# Side-chain swaps in a nanobody designed against a HEAT repeat protein

The target was a HEAT repeat domain-containing protein from Euryarchaeota.

Target sequence, possibly a single domain: MKKKRSEMDEVTLILWDLKCDDWTVRQNAVSRIGRITDSAVLADLISRIHSEKWYVREMVAAGIRSITDSGLSEPLKAGLTATDACIRNACARALGIMRCRTAEDLLKRAAEDPDSRVSRTARTSLELIHNGGPR

Starting nanobody, numbered sequentially along the chain: QVQLQESGGGLVQAGGSLRLSCAASGSISDFAIMGWYRQAPGKLRELVAAIFDSGAADYADSVKGRFTISRDNAKNTVYLQMNSLKAEDTAVYYCNAWSVIRGIGSNYWGQGTQVTVSS

Backbone model:
């Protein structure tokens, strides 16, 4: 028998909803990713995404790149070495938008990423970190 | 904040083709997904095609093989190439753009463009 929705952990529920035929349900799940406040939940999501189908990975990346909570910087830094380029790209973008200075060395490595989108995003995020501070 | 401007609708005979365009302008330019929906009189609005900023696309079963969605991220413009048009494709077509900012998803809609397929 299929596992009931009420018995799923948060990451499993997000991934389940992203596979729904209903586009609104998928969109709501992406928004929930952007509102994650627990570092362990985000780390778990990133660790589990590689086994998912391409469209699930793209939708997770869309949610991750909308994160601005600096309390999530550690799982985002770990995501800079994820297998999937869309995940690396989303993490690099989020770290730049939140001006995470402690990610600078990791973003310098990401600026040499073999995926050209990731390398461009990492360079932009480094510029934001250096030039977007308080004036 | 965001304005979506559709163009390319009109009257066409069955078997013909149309190309729809939709340009987004305003303060938001980073859309995770752009797409097209349609609504025939007395029916619910339905998804036709959606495309991610990566270029990856998804289609309604009724249009697969006949319609192609594409986007130009530099111009914030999405296109729908509609081939082998059928009477059943007659509807108002709406451009949609979806942004996610700080975990808040927002849908933006155009005013719609009429597509009429005559036999």
């Amino acid at each position: 028998m299929k596992k009931k929705r009420s018995e799923m952990d948060e990451v499993t529920l997000i991934l389940w909803d992203l596979k729904c035929d209903d586009w609104t349900v998928r969109q709501n799940a992406v928004s929930r990713i952007g509102r994650i406040t627990d570092s362990a939940v985000l780390a778990d999501l990133i660790s589990r995404i590689h086994s998912e189908k391409w469209y699930v990975r793209e939708m997770v990346a869309a949610g991750i790149r909308s994160i601005t909570d600096s309390g999530l910087s550690e799982p985002l830094k770990a995501g800079l070495t994820a297998t999937d380029a869309c995940i690396r790209n989303a993490c690099a973008r989020a770290l730049g938008i939140m001006r995470c200075r402690t990610a600078e060395d990791l973003l310098k490595r990401a600026a040499e990423d073999p995926d050209s989108r990731v390398s461009r995003t990492a360079r932009t995020s480094l510029e934001l970190i250096h030039n977007g501070g308080p004036r | 904040q965001v304005q979506l401007q559709e163009s390319g609708g009109g009257l066409v005979q069955a078997g013909g083709s149309l190309r729809l365009s939709c340009a987004a302008s305003g303060s938001i330019s980073d859309f995770a997904i752009m797409g097209w929906y349609r609504q025939a009189p007395g029916k619910l609005r339905e998804l036709v095609a959606a495309i991610f900023d990566s270029g990856a696309a998804d289609y309604a079963d009724s249009v697969k093989g006949r319609f192609t969605i594409s986007r130009d991220n530099a111009k914030n413009t999405v296109y729908l190439q509609m081939n082998s048009l059928k009477a059943e494709d007659t509807a108002v077509y709406y451009c949609n753009a979806w942004s996610v900012i700080r975990g808040i998803g927002s849908n933006y809609w155009g005013q719609g463009t009429q597509v009429t397929v005559s036999s």

All structures and binding effects described here were computed and would need confirmation by experiment.

## Trial 1: Asp30Val

Asp30, in the binder's CDR1, formed salt bridges with target Arg65 and Arg93. With Asp30Val in place, the target was predicted to be engaged far less well than by the parent (the best design so far, here the starting nanobody). No reliable pose emerged, perhaps because valine offered the arginines no countercharge. The swap was discarded.

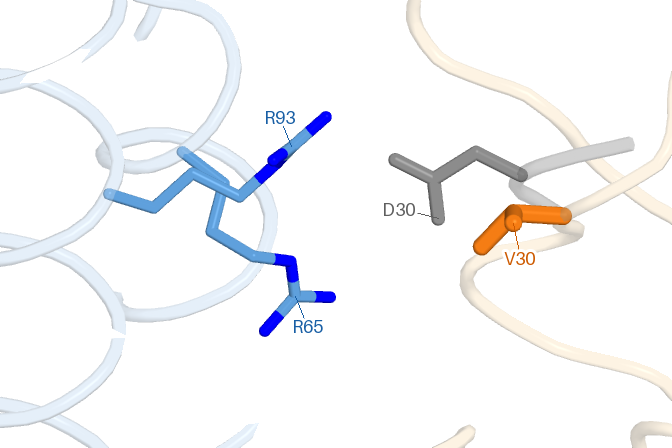
Asp30Val beside target Arg65 and Arg93, with the old side chain in gray, the new one in orange and target residues in blue. Each close-up shows one of several predicted models, with close polar atoms joined by dashes; some don't hold up in repeat predictions, and the text doesn't count them.

## Trial 2: Gly103Ser

The backbone of Gly103, in CDR3, hydrogen-bonded to target Arg35 and Ser66. On this prediction, Gly103Ser would make binding much weaker. The binder could not be placed with confidence, and the parent was kept. This stretch of loop may have needed glycine's small size or backbone freedom.

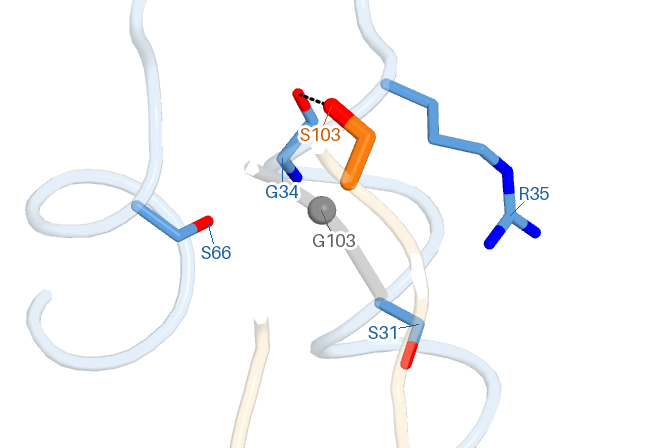
Gly103Ser with target Ser31, Gly34, Arg35 and Ser66.

## Trial 3: Phe31Trp

Phe31, in CDR1, only grazed target Arg65. The Phe31Trp variant showed increased predicted affinity and became the parent. Trp31 packed against target Arg65, Asn89 and Arg93, and its backbone hydrogen-bonded to Arg65. The broader ring probably suited the long arginine side chains, enough to offset the loss of binder Asp30's salt bridges and of binder Ile33's packing on target Trp23.

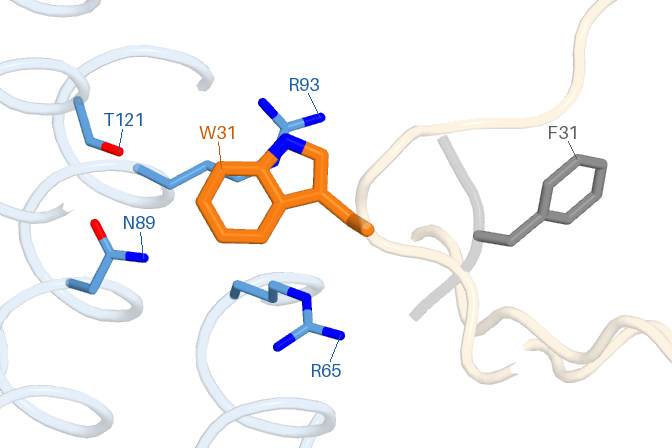
Phe31Trp with target Arg65, Asn89, Arg93 and Thr121, the old binder overlaid on the new pose.

## Trial 4: Ile33Thr

Ile33, in CDR1, now made only marginal contact with target Ala62. Were the binder to take on Ile33Thr, the expected result would be a loss of binding, so the parent stood. Thr33 merely brushed target Trp23. Binder Asp30 regained its bridge to target Arg93, but binder Trp31 lost its arginine packing and binder Asp53 its bridge to target Arg65. Isoleucine may therefore have helped to position its neighbors.

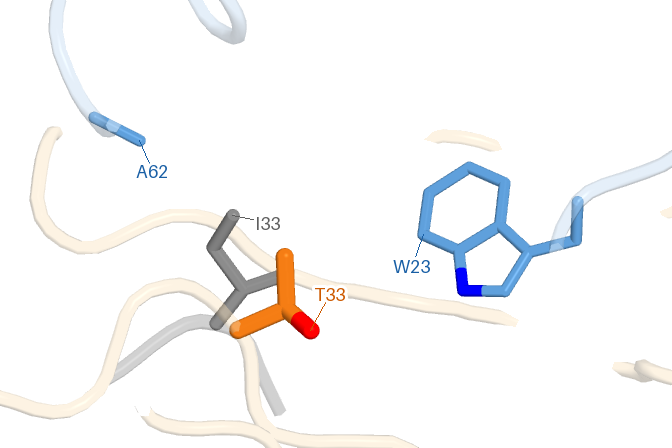
Ile33Thr with target Trp23 and Ala62.

## Trial 5: Ser54Arg

Ser54, in CDR2, hydrogen-bonded to target Glu58. Ser54Arg was computed to be strongly unfavorable, gave no dependable pose and was dropped. Although arginine can pair with glutamate, it was probably too long to replace serine's short-range bond.

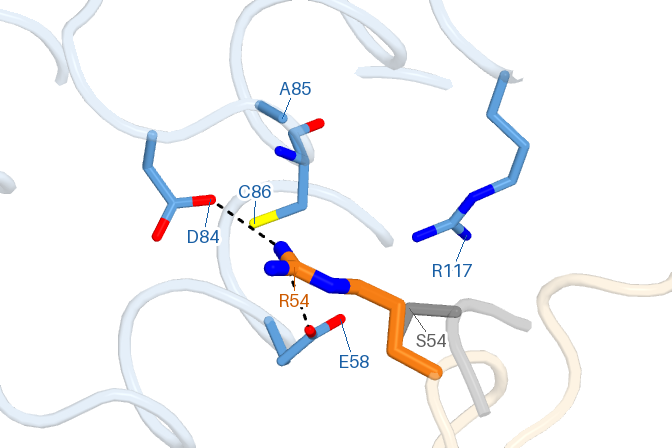
Ser54Arg with target Glu58, Asp84, Ala85, Cys86 and Arg117.

## Trial 6: Trp31Gln

Binder Trp31 lay against target Arg65, Asn89 and Arg93. With Trp31Gln, the modelled binder appeared to bind far less tightly, and tryptophan was retained. Gln31 kept the backbone bond and arginine contacts and added a hydrogen bond to Arg65, but no longer packed on Asn89. A polar bond was apparently a poor substitute for a broad aromatic surface.

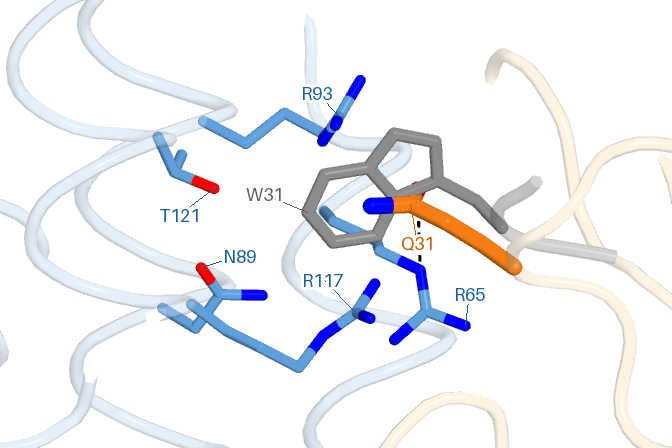
Trp31Gln with target Arg65, Asn89, Arg93, Arg117 and Thr121.

## Trial 7: Trp98Met

Trp98, in CDR3, rested on target Gln27 and Val30. With Trp98Met in place, predicted engagement was far worse, and the parent was kept. Met98 touched the same residues plus target Ser31, and some contacts formed elsewhere, but binder Trp31 lost its packing on target Arg65 and Arg93. A flexible chain may have supported the pose less well than a rigid ring.

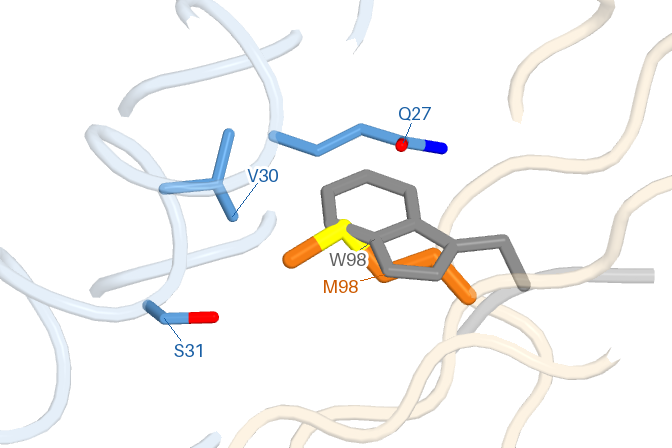
Trp98Met with target Gln27, Val30 and Ser31.

## Trial 8: Asp53Tyr

Asp53, in CDR2, formed a salt bridge with target Arg65 while lying near the like charge of target Glu58. On this prediction, Asp53Tyr would weaken binding greatly. It yielded no trustworthy pose and was set aside. Losing the bridge probably cost more than was gained by easing the repulsion.

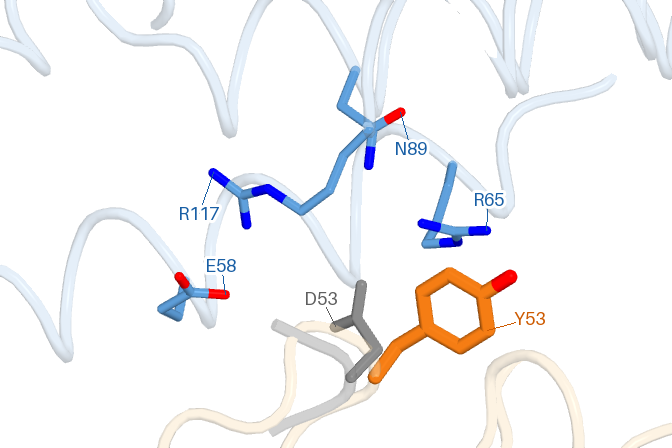
Asp53Tyr with target Glu58, Arg65, Asn89 and Arg117.

## Trial 9: Asn107Asp

Asn107, in CDR3, hydrogen-bonded to target Gln27. The Asn107Asp variant had sharply decreased predicted affinity and was not kept. Its position on the target was uncertain. Aspartate has nearly the same shape as asparagine, so the added charge or the missing hydrogen-bond donor was the likely cause.

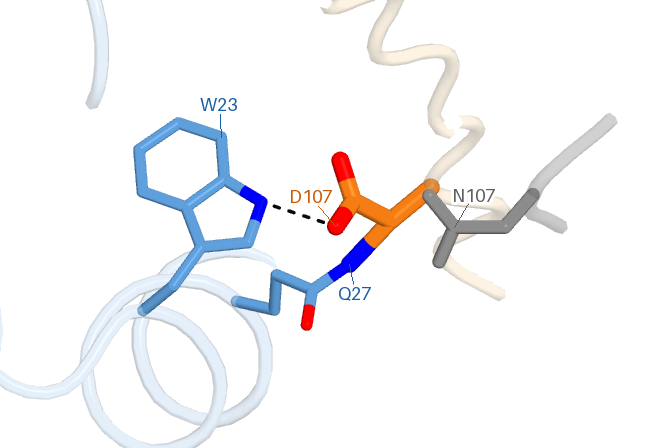
Asn107Asp with target Trp23 and Gln27.

## Trial 10: Asp53Val

Asp53Val replaced the binder's carboxylate between target Glu58 and Arg65 with a small hydrophobic group. Were the binder to adopt it, a large loss of binding would be expected, so the parent remained. Val53 scarcely reached Arg65. Since valine is compact, the result pointed to the missing charge more than to crowding.

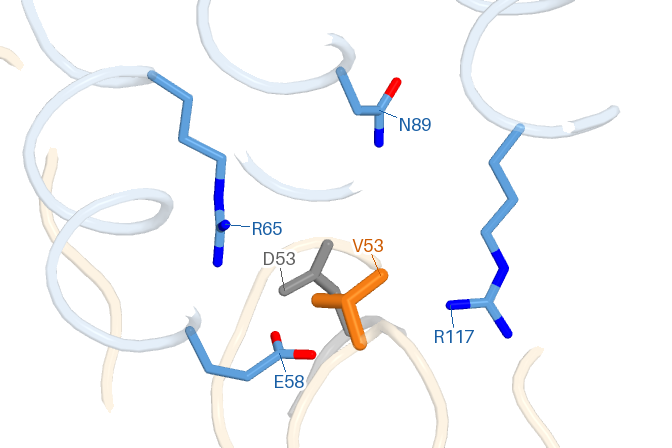
Asp53Val with target Glu58, Arg65, Asn89 and Arg117.

## Trial 11: Ser54Asn

Ser54Asn exchanged the binder's hydroxyl, bonded to target Glu58, for an amide. The swap was computed to be highly unfavorable and was discarded. No convincing pose was found. Asparagine can also donate hydrogen bonds, which suggested that serine's size and geometry mattered as well as its polarity.

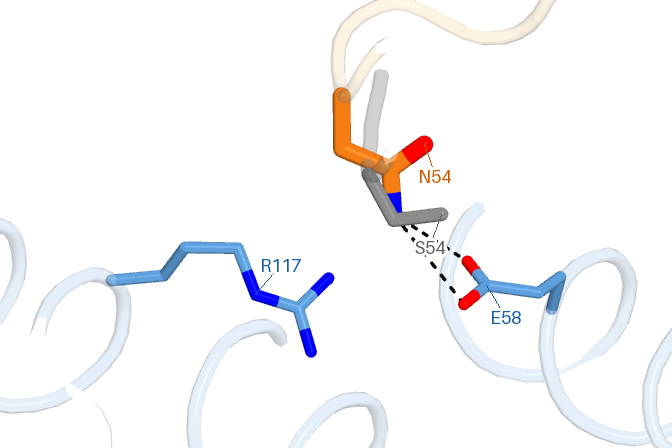
Ser54Asn with target Glu58 and Arg117.

## Trial 12: Gly103Ser

Gly103Ser was tried again, now in the Trp31 parent, where the glycine backbone bonded to target Arg35. With the swap, the modelled binder appeared to hold the target much less tightly, and glycine stayed. Ser103 packed on target Gly34 and lost the Arg35 bond. It also took over binder Arg102's backbone bond to target Ser66, suggesting that even a small side chain shifted the loop.

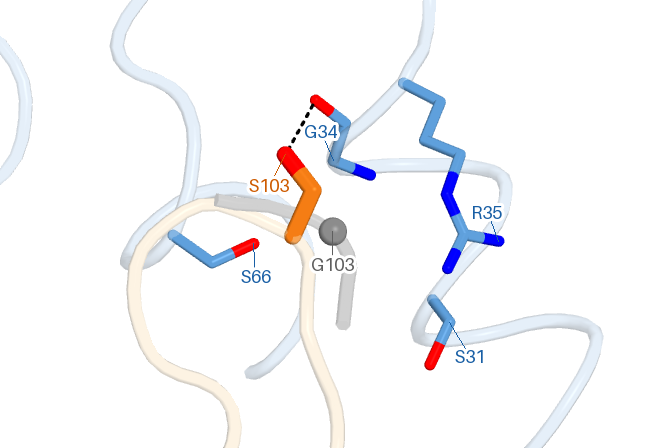
Gly103Ser in the Trp31 parent, with target Ser31, Gly34, Arg35 and Ser66.

## Trial 13: Ser54Met

Ser54Met replaced the binder's hydrogen-bond partner for target Glu58 with a long nonpolar chain. With it in place, the target was predicted to be engaged less well, and the parent was retained. Met54 packed on target Ala85, Cys86, Asn89 and Arg117, with a backbone bond to Arg117. These contacts may explain why it fared better than arginine or asparagine, though they seemingly did not make up for the Glu58 bond.

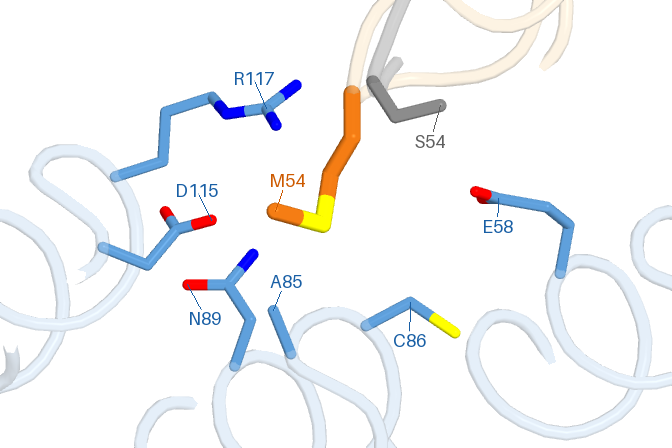
Ser54Met with target Glu58, Ala85, Cys86, Asn89, Asp115 and Arg117.

## Trial 14: Asp53Ser

Asp53Ser put a small, neutral, polar residue in place of the binder's salt-bridge partner for target Arg65. On this prediction, binding would be far weaker, so the swap was dropped. Ser53 made only slight contact with Arg65, suggesting that polarity alone could not replace the charge.

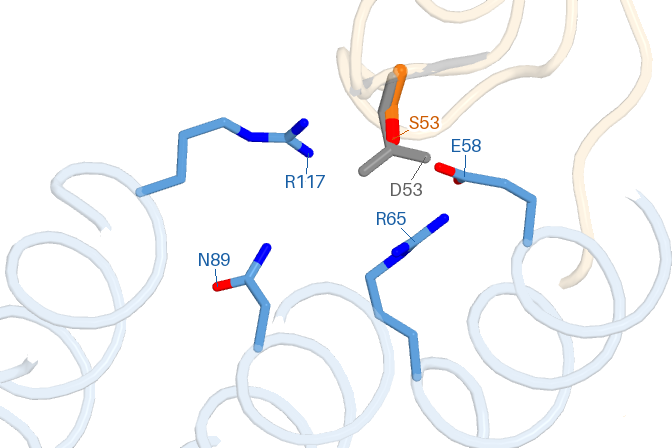
Asp53Ser with target Glu58, Arg65, Asn89 and Arg117.

## Trial 15: Asp53Trp

Asp53Trp exchanged the same bridge to target Arg65 for a large aromatic ring. The variant's computed affinity fell far below the parent's, and aspartate was kept. Trp53 packed on target Arg117 instead, while binder Trp31 lost its backbone bond to Arg65 and binder Asp58 its contact with target Trp54. Replacements of very different sizes had now fared badly here, implicating the lost negative charge.

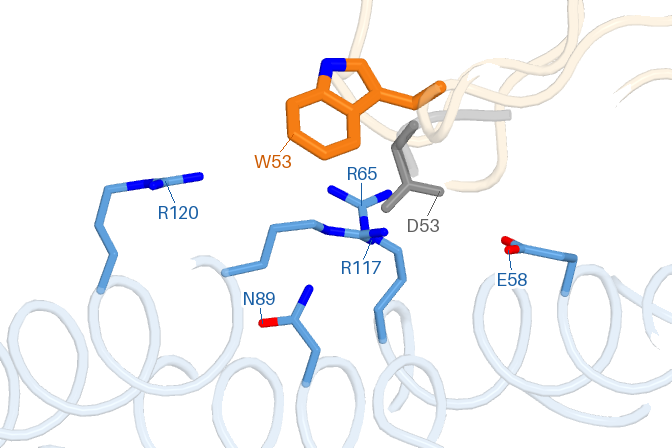
Asp53Trp with target Glu58, Arg65, Asn89, Arg117 and Arg120.

## Trial 16: Ala56Tyr

Ala56, in CDR2, sat against target Trp54. Were the binder to take on Ala56Tyr, the predicted result would be a loss of binding, so the parent stood. Tyr56 touched both Trp54 and target Tyr55, and these contacts did not explain the decline.

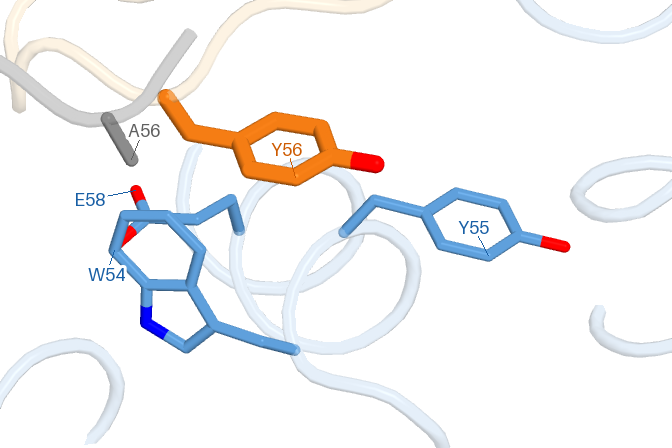
Ala56Tyr with target Trp54, Tyr55 and Glu58.

## Trial 17: Trp98Phe

Trp98Phe reduced the size of the CDR3 ring lying on target Gln27 and Val30. The swap was computed to be favorable and was carried forward. Phe98 kept this packing, and binder Gly105 regained a backbone bond to target Ser31. Taken with the methionine result, this suggested that the site preferred an aromatic ring, with a smaller one letting the loop settle closer.

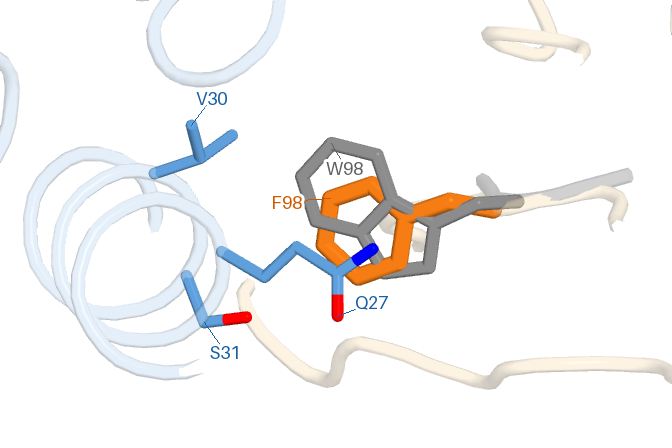
Trp98Phe with target Gln27, Val30 and Ser31.

## Trial 18: Asp58Tyr

Binder Asp58, in CDR2, had initially formed a salt bridge with target Arg26 but now simply lay against target Trp54. With Asp58Tyr, the modelled binder appeared to bind more tightly, and the swap was kept. Tyr58 packed on target Trp23, Trp54 and Tyr55 and hydrogen-bonded to Arg26. Binder framework Tyr37 also gained hydrogen bonds to target Trp23 and Gln27. Tyrosine probably suited this aromatic patch because it offered a ring while remaining a polar partner for the arginine.

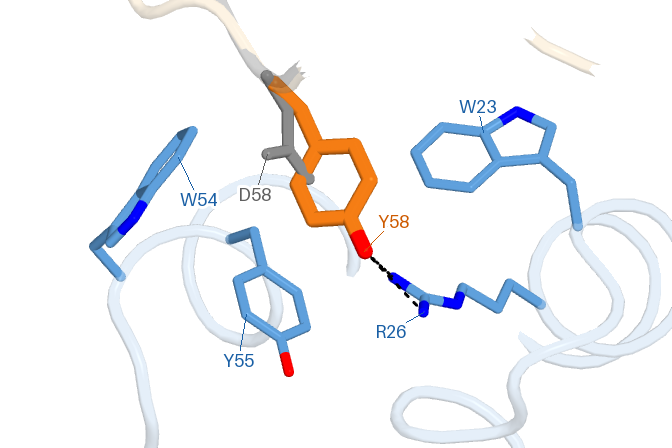
Asp58Tyr with target Trp23, Arg26, Trp54 and Tyr55.

## Final design

The best design combined Phe31Trp, Trp98Phe and Asp58Tyr. It was predicted to bind far better than the starting nanobody, with a confidently modelled interface.

Final sequence: QVQLQESGGGLVQAGGSLRLSCAASGSISDWAIMGWYRQAPGKLRELVAAIFDSGAAYYADSVKGRFTISRDNAKNTVYLQMNSLKAEDTAVYYCNAFSVIRGIGSNYWGQGTQVTVSS

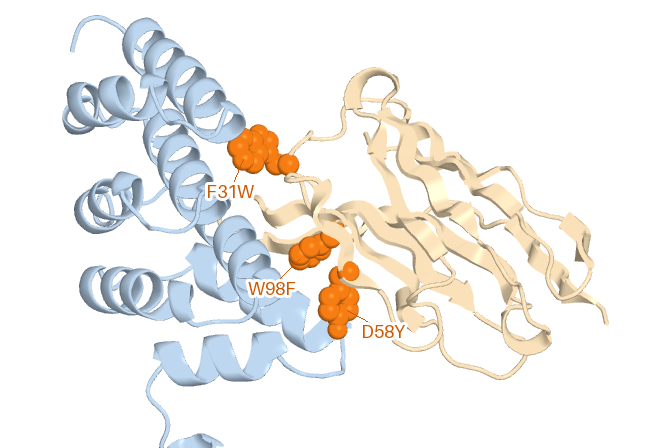
The final complex, with the target in pale blue, the binder in pale orange and side chains that differ from the start as orange spheres.

## What the target wants from a binder

On this largely helical surface, the predictions favored aromatic side chains matched to each site. Binder Trp31 covered target Arg65, Asn89, Arg93 and Thr121; binder Tyr58 met the aromatic patch around target Trp54; and binder Phe98 lay on target Gln27 and Val30. Binder Tyr37, Leu47 and Ala50 (on target Trp23) and Phe52 (on target Trp54, Glu58 and Met59) added packing but were never varied.

The predictions also favored specific polar contacts: negatively charged binder Asp53 for target Arg65, small binder Ser54 for target Glu58, and neutral binder Asn107 for target Gln27. Binder Gly103 appeared to let the CDR3 backbone bond directly to the target.

They disfavored disturbing those residues, replacing the binder's rings at 31 or 98 with flexible chains, placing threonine at 33 or tyrosine at 56, and, at least in the starting design, exchanging Asp30 for valine. New contacts alone did not ensure better predicted binding, particularly when they came at the expense of the interactions around target Arg65 and Glu58.